A tryptophan sat in a loop at one edge of the site, with arginines nearby and a helix bearing valines and histidines alongside. The target was 2-amino-4-hydroxy-6-hydroxymethyldihydropteridine diphosphokinase from Latilactobacillus, an enzyme of folate biosynthesis.

Target sequence: MSLNNQVYISYGSNMGDLKANINQALALLTADPKIQIERQSAFYQTAPVGPVEQADFINGALKISTDYTPDQLLVVLHQIEHACRRERTIHWGPRTLDLDIIFFNELVLQSATLVIPHPEAFKRLFVLVPILEICGADFYQKTAIETQIAILKQDQTQTIKRLEEVNDDRTSKPAN

Starting minibinder, 63 residues: DDRDRYLRDLRELLGRFRASEDPEEFIERYEREVDRIEDPAERDHHEDLLYLIQREYRDYLER

Folding the sequences together gives this model.
């Protein structure tokens, strides 16, 4: 087990103050001395497939280094997700924030609690596009990611839009 | 430690949930069991586990 595990995490939020949820998660990750955020993608706005009656998501990706094992990191991520829900007032309601381990070094792992690489990663533009933004030229999955993004965009069933840093969505909070 | 217990309980619950013939009834039954827990720390632990099987089921149905 390496002290410098390289991990890609996908994040997403679709309820309430989406950027605030994500920024709170980033603050909690940064506060953990066993985690170093190496790269952070832009925020991306994504729409659910099908009718437009659901709120859009904000998605993004992180590259971190950590000396946690995969299972230890999973628990840490779940604790952060929980904390983001519990810090909301009642009139803001429960909030959804997902943090998913996508790649952990070059491991292939399948267990009851964790599958690495994440089994849905190569089906989702909202996972692949942010990771491509922040992976290095030598990332072992880079070509596979590029190829799969091209395939998924031809289908046009998934929409994704990169958000500018200066675009502040704190004034456009989604209802419910 | 609490982390090891959480992982053991999560593994056990996911195994039971995935083996169930009626996942919605499983979730409803587990919700009722969690509601009966008197110790707040124990209830909170199982509320977290409940949330994760609810999320797995919703993800299976929706994404």
């Amino acid at each position: 087990m390496s002290l410098n595990n390289q991990v890609y995490i996908s994040y997403g939020s679709n309820m309430g103050d989406l950027k605030a949820n994500i920024n709170q998660a980033l603050a909690l990750l940064t506060a953990d001395p066993k985690i170093q955020i190496e790269r952070q993608s832009a925020f991306y706005q994504t729409a659910p497939v099908g009718p437009v009656e659901q709120a859009d998501f904000i998605n993004g990706a992180l590259k971190i280094s950590t000396d946690y094992t995969p299972d230890q990191l999973l628990v840490v991520l779940h604790q952060i997700e929980h904390a983001c829900r519990r810090e909301r007032t009642i009139h803001w309601g429960p909030r959804t924030l997902d943090l998913d381990i996508i790649f952990f070094n070059e491991l292939v792992l399948q267990s009851a609690t964790l599958v690495i690489p994440h089994p849905e990663a190569f089906k989702r533009l909202f996972v692949l596009v942010p990771i491509l933004e922040i992976c290095g030229a030598d990332f072992y999955q880079k070509t596979a990611i590029e190829t799969q993004i091209a395939i998924l965009k031809q289908d046009q069933t998934q929409t994704i839009k990169r958000l500018e840093e200066v675009n502040d969505d704190r004034t456009s909070k989604p209802a419910n | 430690d609490d982390r090891d217990r959480y992982l053991r309980d999560l593994r056990e619950l996911l195994g039971r949930f995935r083996a169930s013939e009626d996942p919605e009834e499983f979730i409803e039954r587990y919700e009722r069991e969690v509601d009966r827990i008197e110790d707040p720390a124990e209830r909170d632990h199982h509320e977290d586990l409940l949330y994760l099987i609810q999320r797995e089921y919703r993800d299976y149905l929706e994404r």

The binder's first helix lay against target Asp71, Val75, His78, Ala112 and Thr113, while its third helix faced His78, Glu81, His82, Arg85 and Asp98. Each candidate was made from the template, the highest-ranked design at that point. All structures were modeled, so every effect on binding should be read as a prediction.

## Candidate 1

Leu14Gln + Arg18Tyr ranked far lower than the starting template. On the binder's first helix, Leu14 had grazed target Ala112 and Thr113, and Arg18 had hydrogen-bonded to the Ala112 backbone. The candidate could not be placed reliably on the target, leaving its contacts unknown.

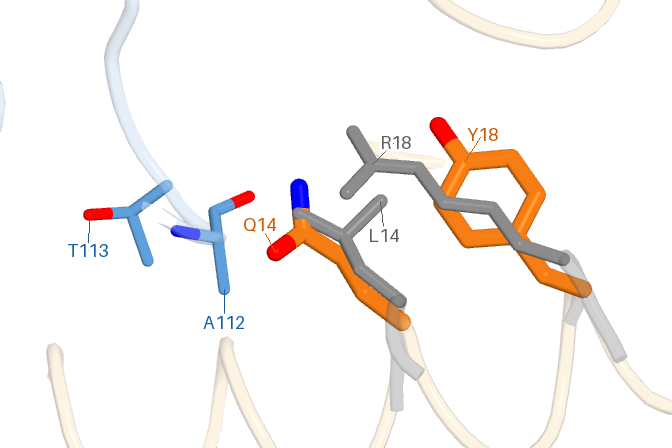
Leu14Gln + Arg18Tyr near target Ala112 and Thr113, with old side chains gray, new ones orange and target residues blue. The close-ups each come from a single predicted structure, whose polar contacts are dashed; only those that persist from model to model count as bonds in the text.

## Candidate 2

Arg11Tyr + Arg63Glu was predicted to be strongly deleterious. Binder Arg11 had rested on target Ala112, while the terminal Arg63 had only brushed target Glu120 and Arg124. No trustworthy complex emerged, and neither change could be blamed alone.

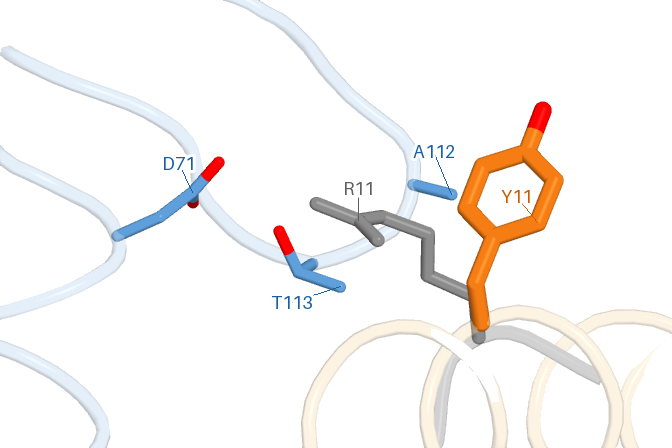
Arg11Tyr beside target Asp71, Ala112 and Thr113.

## Candidate 3

Arg3His + Arg11Tyr + Arg18Phe underperformed badly in silico. Rings replaced three flexible arginines that had contacted target Gln72, Val75 and Ala112. Phenylalanine could not supply the side-chain hydrogen bond of binder Arg18, but the binding mode was too uncertain to confirm a cause.

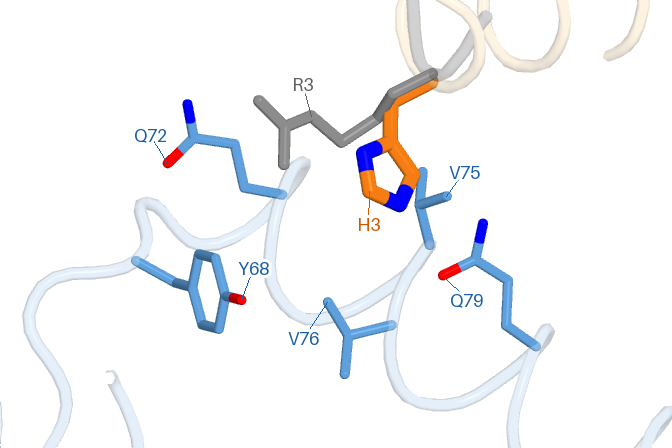
Arg3His, laid onto the template's pose, near target Gln72, Val75 and Gln79.

## Candidate 4

Arg3Met + Asp48Leu outperformed the template by a wide margin in silico. In the binder's opening loop, Met3 kept the packing on target Gln72 and Val75 without arginine's charge. On the third helix, Asp48 had hydrogen-bonded to target His82 and formed a salt bridge with Arg85. Leu48 instead lay across target His78, Gln79 and His82, and binder Tyr51 gained a hydrogen bond to target Glu81.

Nonpolar side chains probably suited this helix face because they covered it without the cost of stripping water from a charge. Both changes were carried forward.

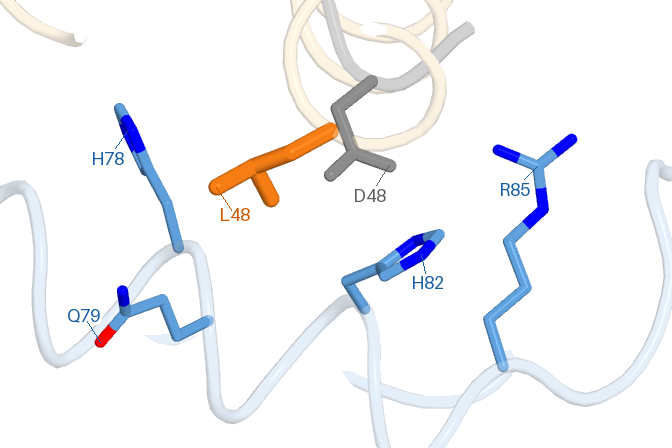
Asp48Leu with target His78, Gln79, His82 and Arg85.

## Candidate 5

Leu48Gln + Arg58Lys + Asp59Tyr ranked lower than the new template. The polar Gln48 retained only target His82 among leucine's partners. Farther along the third helix, Lys58 lost arginine's salt bridge to target Asp98 and its packing on Trp92 and Arg95, yet stayed near the positive charge of Arg95. Tyr59 removed a like-charge pairing with target Asp98, apparently too little compensation.

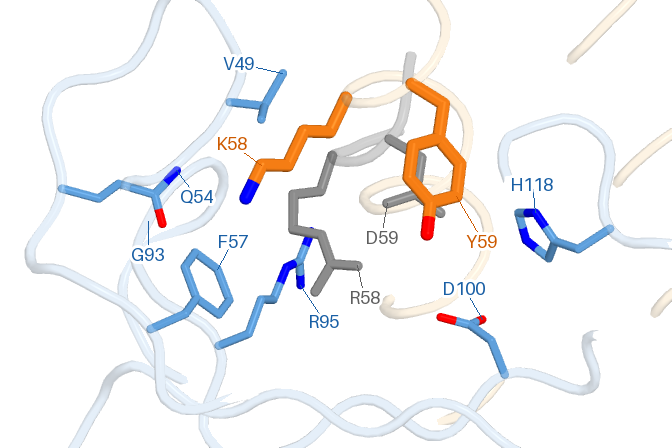
Arg58Lys + Asp59Tyr near target Arg95, Asp100 and His118.

## Candidate 6

Tyr6Phe + Leu52Met + Gln54Arg was predicted to be beneficial. Binder Phe6 stayed on target Val75 but gave up the hydrogen bond to His78. Met52 reached target Leu74 as well as His78, and Arg54 kept target Trp92 while losing a hydrogen bond to Arg85. Binder Tyr51 and Arg55 also settled onto His78, so fuller packing around that ring may have outweighed the lost bonds. All three changes entered the template.

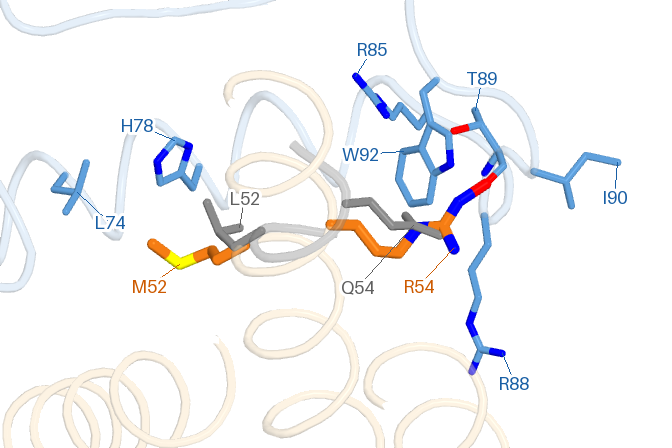
Gln54Arg + Leu52Met among target Leu74, His78, Arg85 and Trp92.

## Candidate 7

With Met52Arg + Arg58Gly + Glu62Asp, the design ranked far lower. Binder Arg52 hydrogen-bonded to the backbone of target Thr113 but left Leu74. Gly58 surrendered the salt bridge to target Asp98, and glycine may also have loosened the third helix. Asp62 preserved the pairing with target Arg95, while binder Tyr51 and Arg55 came off target His78.

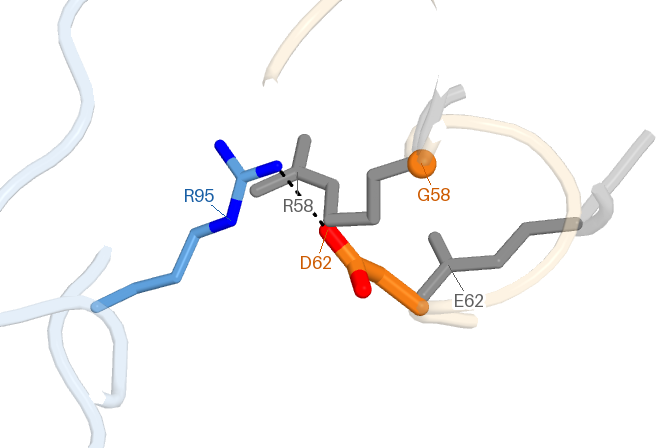
Glu62Asp + Arg58Gly beside target Arg95, with the old binder laid onto the new pose.

## Candidate 8

Arg18Ile + Glu24Val + Tyr57Ile underperformed in silico. Binder Ile18 could not hydrogen-bond to the backbone of target Ala112, and binder Leu10 and Leu48 lost target Thr113 and His78, respectively. Ile57 still met target Trp92, and position 24 on the second helix had hardly been engaged. The losses around the first helix offered one plausible explanation.

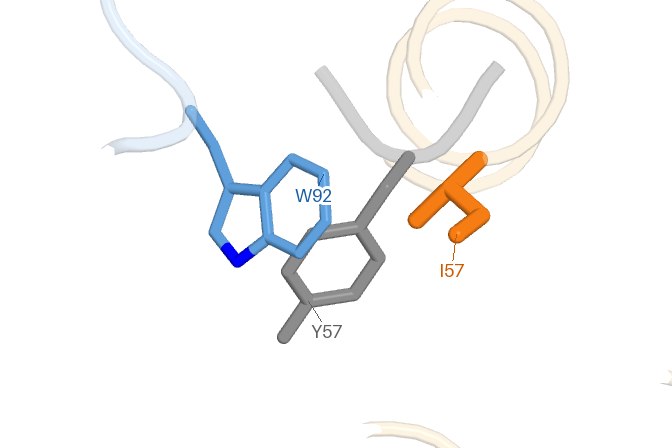
Tyr57Ile next to target Trp92.

## Candidate 9

The prediction for Glu24Ile + Tyr51Arg + Tyr57Ser was strongly deleterious. From the middle of the third helix, binder Tyr51 had spanned target His78, Glu81, His82 and Arg85. Arginine abandoned that packing and put a positive charge beside Arg85. The small Ser57 no longer reached target Trp92, and the binder shifted, consistent with the loss of aromatic supports.

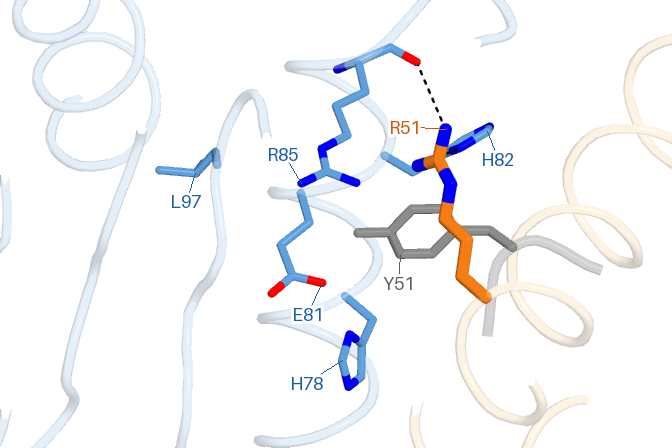
Tyr51Arg with target His78, Glu81, His82 and Arg85.

## Candidate 10

Glu47Pro + Tyr57Leu ranked lower. Binder Pro47 forfeited a salt bridge with target Arg88, and Leu57 failed to hold target Trp92 as tyrosine had. Proline, which lacks a backbone amide hydrogen, may also have strained the third helix.

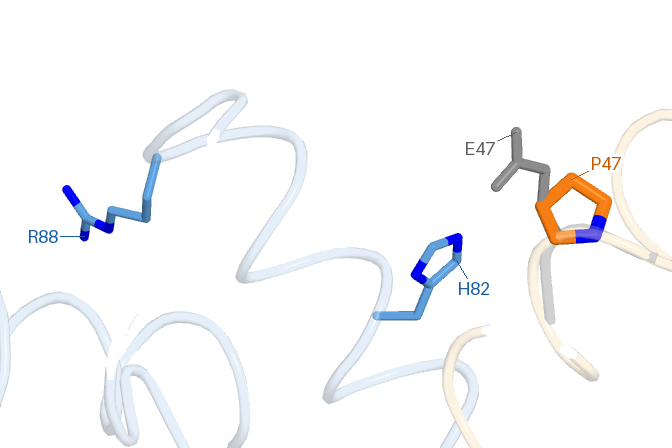
Glu47Pro near target His82 and Arg88.

## Candidate 11

Phe6Tyr + Arg18Met + Glu47Tyr underperformed heavily in silico. Binder Tyr6 recovered its hydrogen bond to target His78, but binder Tyr51 and Arg55 left that ring, and Met52 left target Leu74. The other two changes removed the links to target Ala112 and Arg88, so several losses could have contributed.

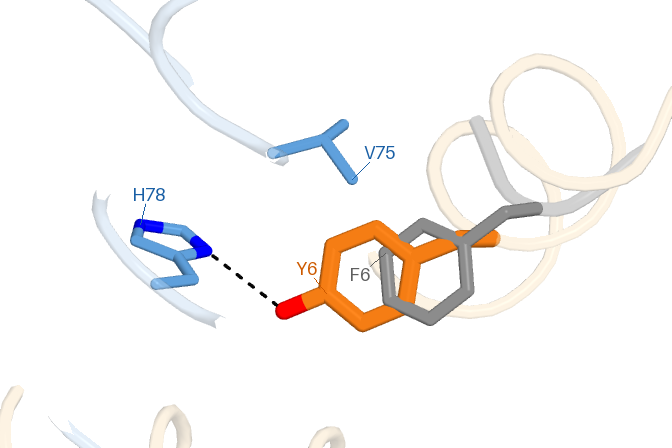
Phe6Tyr beside target Val75 and His78.

## Candidate 12

Asp1Met + Arg54Gln ranked higher than the template. Binder Asp1 had made no lasting contact, whereas Met1 lay on target Val75 and Gln79, extending the nonpolar cover of the target helix. The restored Gln54 only skimmed target Arg85 and Trp92, and binder Arg58 no longer sat close to Arg85. Added packing or reduced repulsion could each have helped, and both changes were kept.

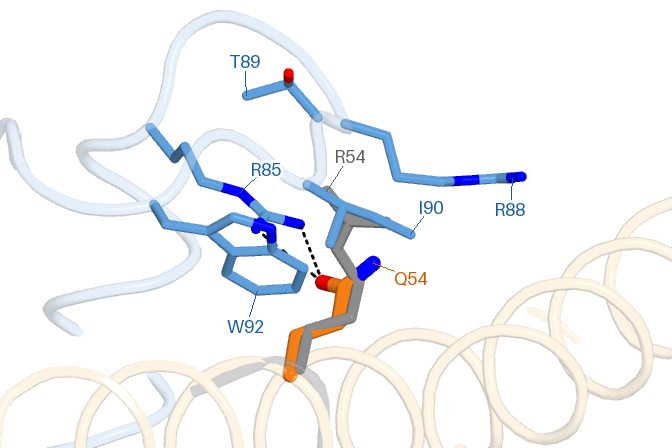
Arg54Gln near target Arg85, Arg88 and Trp92.

## Candidate 13

Leu7Phe + Leu61Val was predicted to be highly deleterious. On the first helix, binder Phe7 kept target Asp71 and Val75 and added Thr113, which binder Leu14 lost. Val61 gained packing on target Trp92. The larger ring may have crowded the first helix, but the contacts did not explain so large a drop.

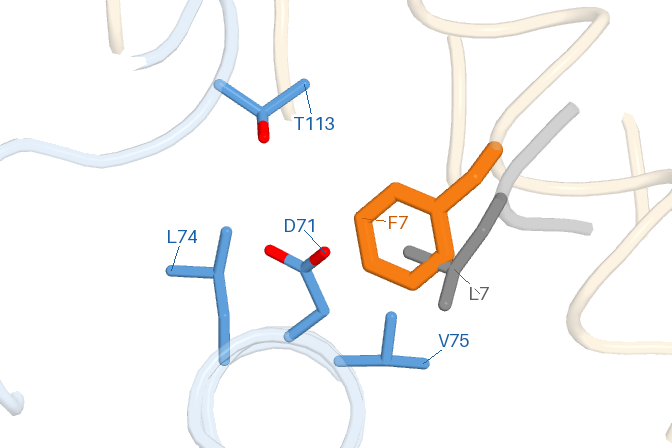
Leu7Phe among target Asp71, Leu74, Val75 and Thr113.

## Candidate 14

Phe6Tyr + Glu62Ala ranked much lower. Binder Ala62 dropped the salt bridge with target Arg95, and Tyr6 remained on target Val75, this time without bonding to His78. As in candidate 11, binder Tyr51 and Arg55 lost target His78 and Met52 lost Leu74. The repetition suggested that the extra hydroxyl disturbed neighboring packing, although it was never tested alone.

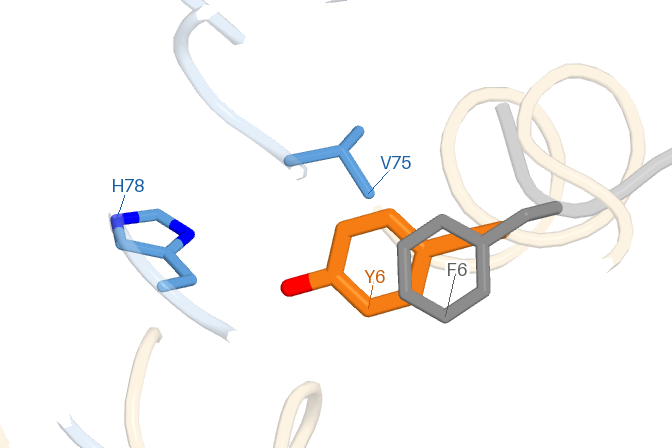
Phe6Tyr with target Val75 and His78.

## Candidate 15

In silico, Leu7His + Arg18Tyr + Glu31Tyr underperformed severely. Binder His7 added a hydrogen bond to the backbone of target Asp71, and Tyr31 on the second helix traded a salt bridge with target Arg88 for hydrogen bonds and packing along that loop. However, Tyr18 lost the bond to target Ala112, and binder Leu14 slipped off Thr113. Placing a polar ring against target Val75 may have carried a further cost.

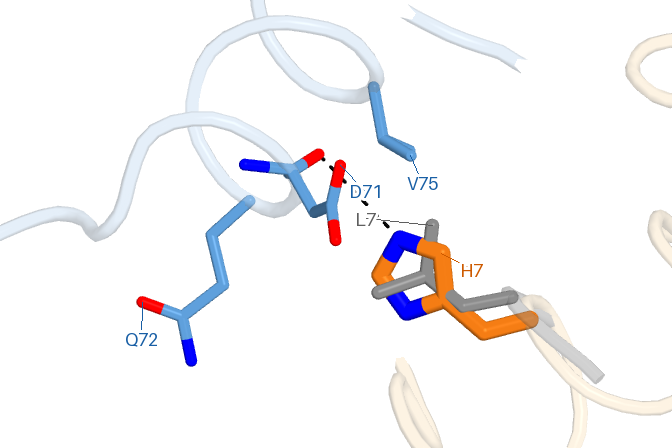
Leu7His beside target Asp71, Gln72 and Val75.

## Candidate 16

Met1His + Leu7Tyr + Glu47Asp ranked far below the template. Binder Tyr7 hydrogen-bonded to target Asp71 and Thr113, and the shorter Asp47 switched from target Arg88 to His82. Meanwhile binder positions 1, 3 and 7 all lost target Val75. New polar bonds seemed a poor exchange for covering that valine.

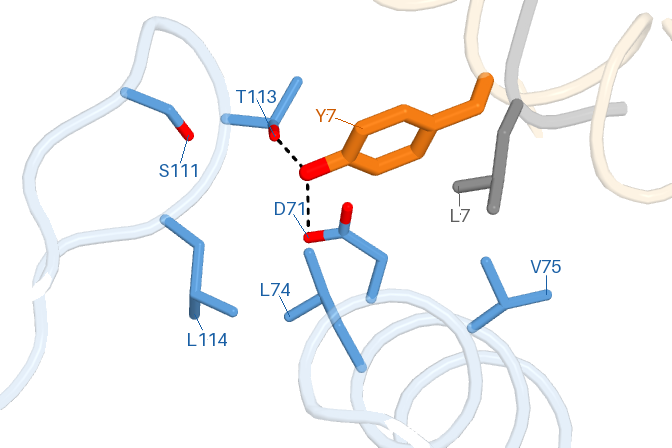
Leu7Tyr among target Asp71, Leu74, Val75 and Thr113.

## Candidate 17

Leu7Val + Arg18Glu + Arg63Phe was predicted to be deleterious. Binder Val7 touched target Asp71 but was apparently too short to reach Val75, and Glu18 had no donor for the backbone of target Ala112. The terminal Phe63 found target His118 and Glu120, which did not appear to offset those losses.

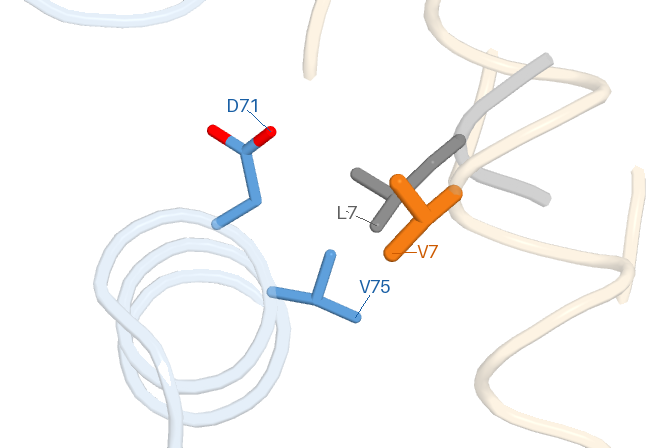
Leu7Val next to target Asp71 and Val75.

## Candidate 18

Met3Val + Leu50Glu + Tyr51Gln underperformed sharply in silico. Binder Gln51 kept the hydrogen bond to target Glu81 but none of the ring's packing, hinting that tyrosine offered more than its hydroxyl. Val3 lost target Gln72, and binder Met52 and Arg55 lost target Leu74 and Asp98. A new salt bridge from Glu50 to target Arg88 did not rescue the candidate.

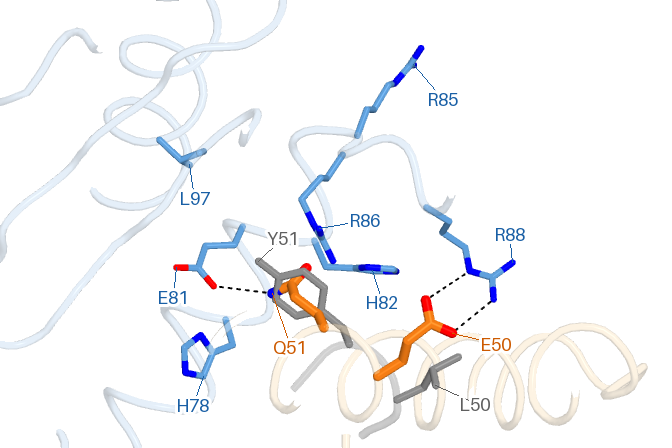
Tyr51Gln + Leu50Glu with target His78, Glu81, His82, Arg85 and Arg88.

## Candidate 19

Met52Phe + Gln54Arg was predicted to be neutral, and the template stood. Binder Phe52 held target Leu74 and His78 and added Val75, while Arg54 made only glancing contact with target Arg88, Ile90 and Trp92. Position 52 seemed to have room for a larger nonpolar side chain, without clear advantage.

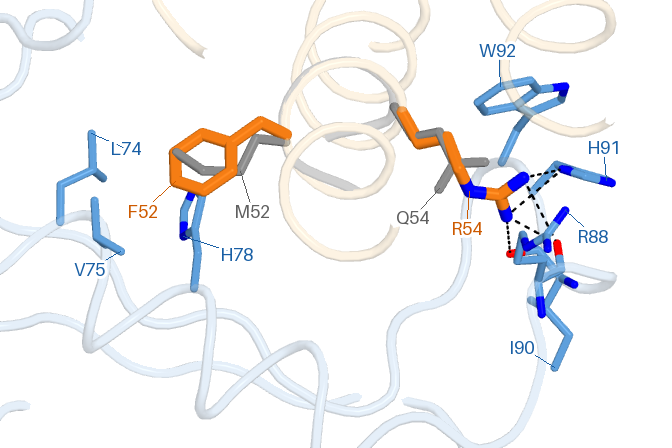
Gln54Arg + Met52Phe near target Leu74, Val75, His78, Arg88 and Trp92.

## The final design

Candidate 12 was the best overall and ranked far higher than the start. It carried Asp1Met + Arg3Met + Tyr6Phe + Asp48Leu + Leu52Met, and its interface was predicted with confidence.

Final sequence: MDMDRFLRDLRELLGRFRASEDPEEFIERYEREVDRIEDPAERDHHELLLYMIQREYRDYLER

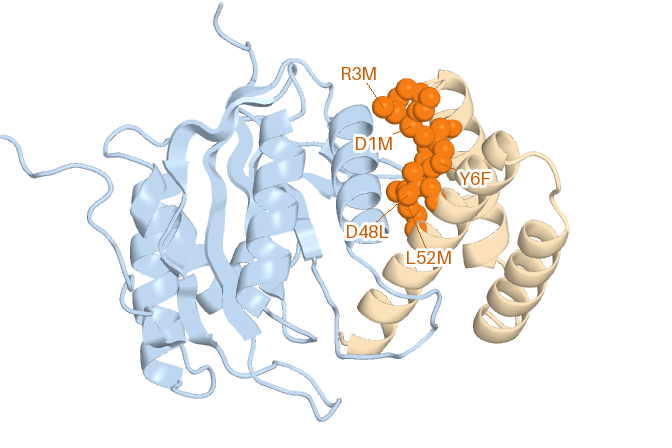
The whole final complex, with the target pale blue, the binder pale orange and side chains that differ from the start as orange spheres.

## What the predictions favored

Because changes always came in groups, the preferences at single positions remained inferences. Above all, the predictions favored nonpolar cover of the target helix from Asp71 to His82. Binder Met1, Met3, Phe6 and Leu7 surrounded target Val75. Leu48, Tyr51 and methionine or phenylalanine at 52 enclosed target His78, with Tyr51 also bonding to Glu81.

Around that core, the favored designs matched the target's polar groups. Binder Arg55 and Arg58 met the acidic patch around target Asp98, the acids at 31, 35 and 47 paired with target Arg88, and Glu62 paired with target Arg95. At the edges, binder Arg18 bonded to the backbone of target Ala112, Leu10 and Leu14 covered target Thr113, and Tyr57 rested on target Trp92.

The predictions disfavored candidates with polar or charged side chains at binder positions 48 or 52, a hydroxyl at 6, a ring or a shorter side chain at 7, or no aromatic ring at 51. Those that replaced Arg18 or put glycine or proline in the third helix also ranked lower. Extra hydrogen bonds and peripheral contacts generally failed to compensate when packing on target Val75 and His78 was lost.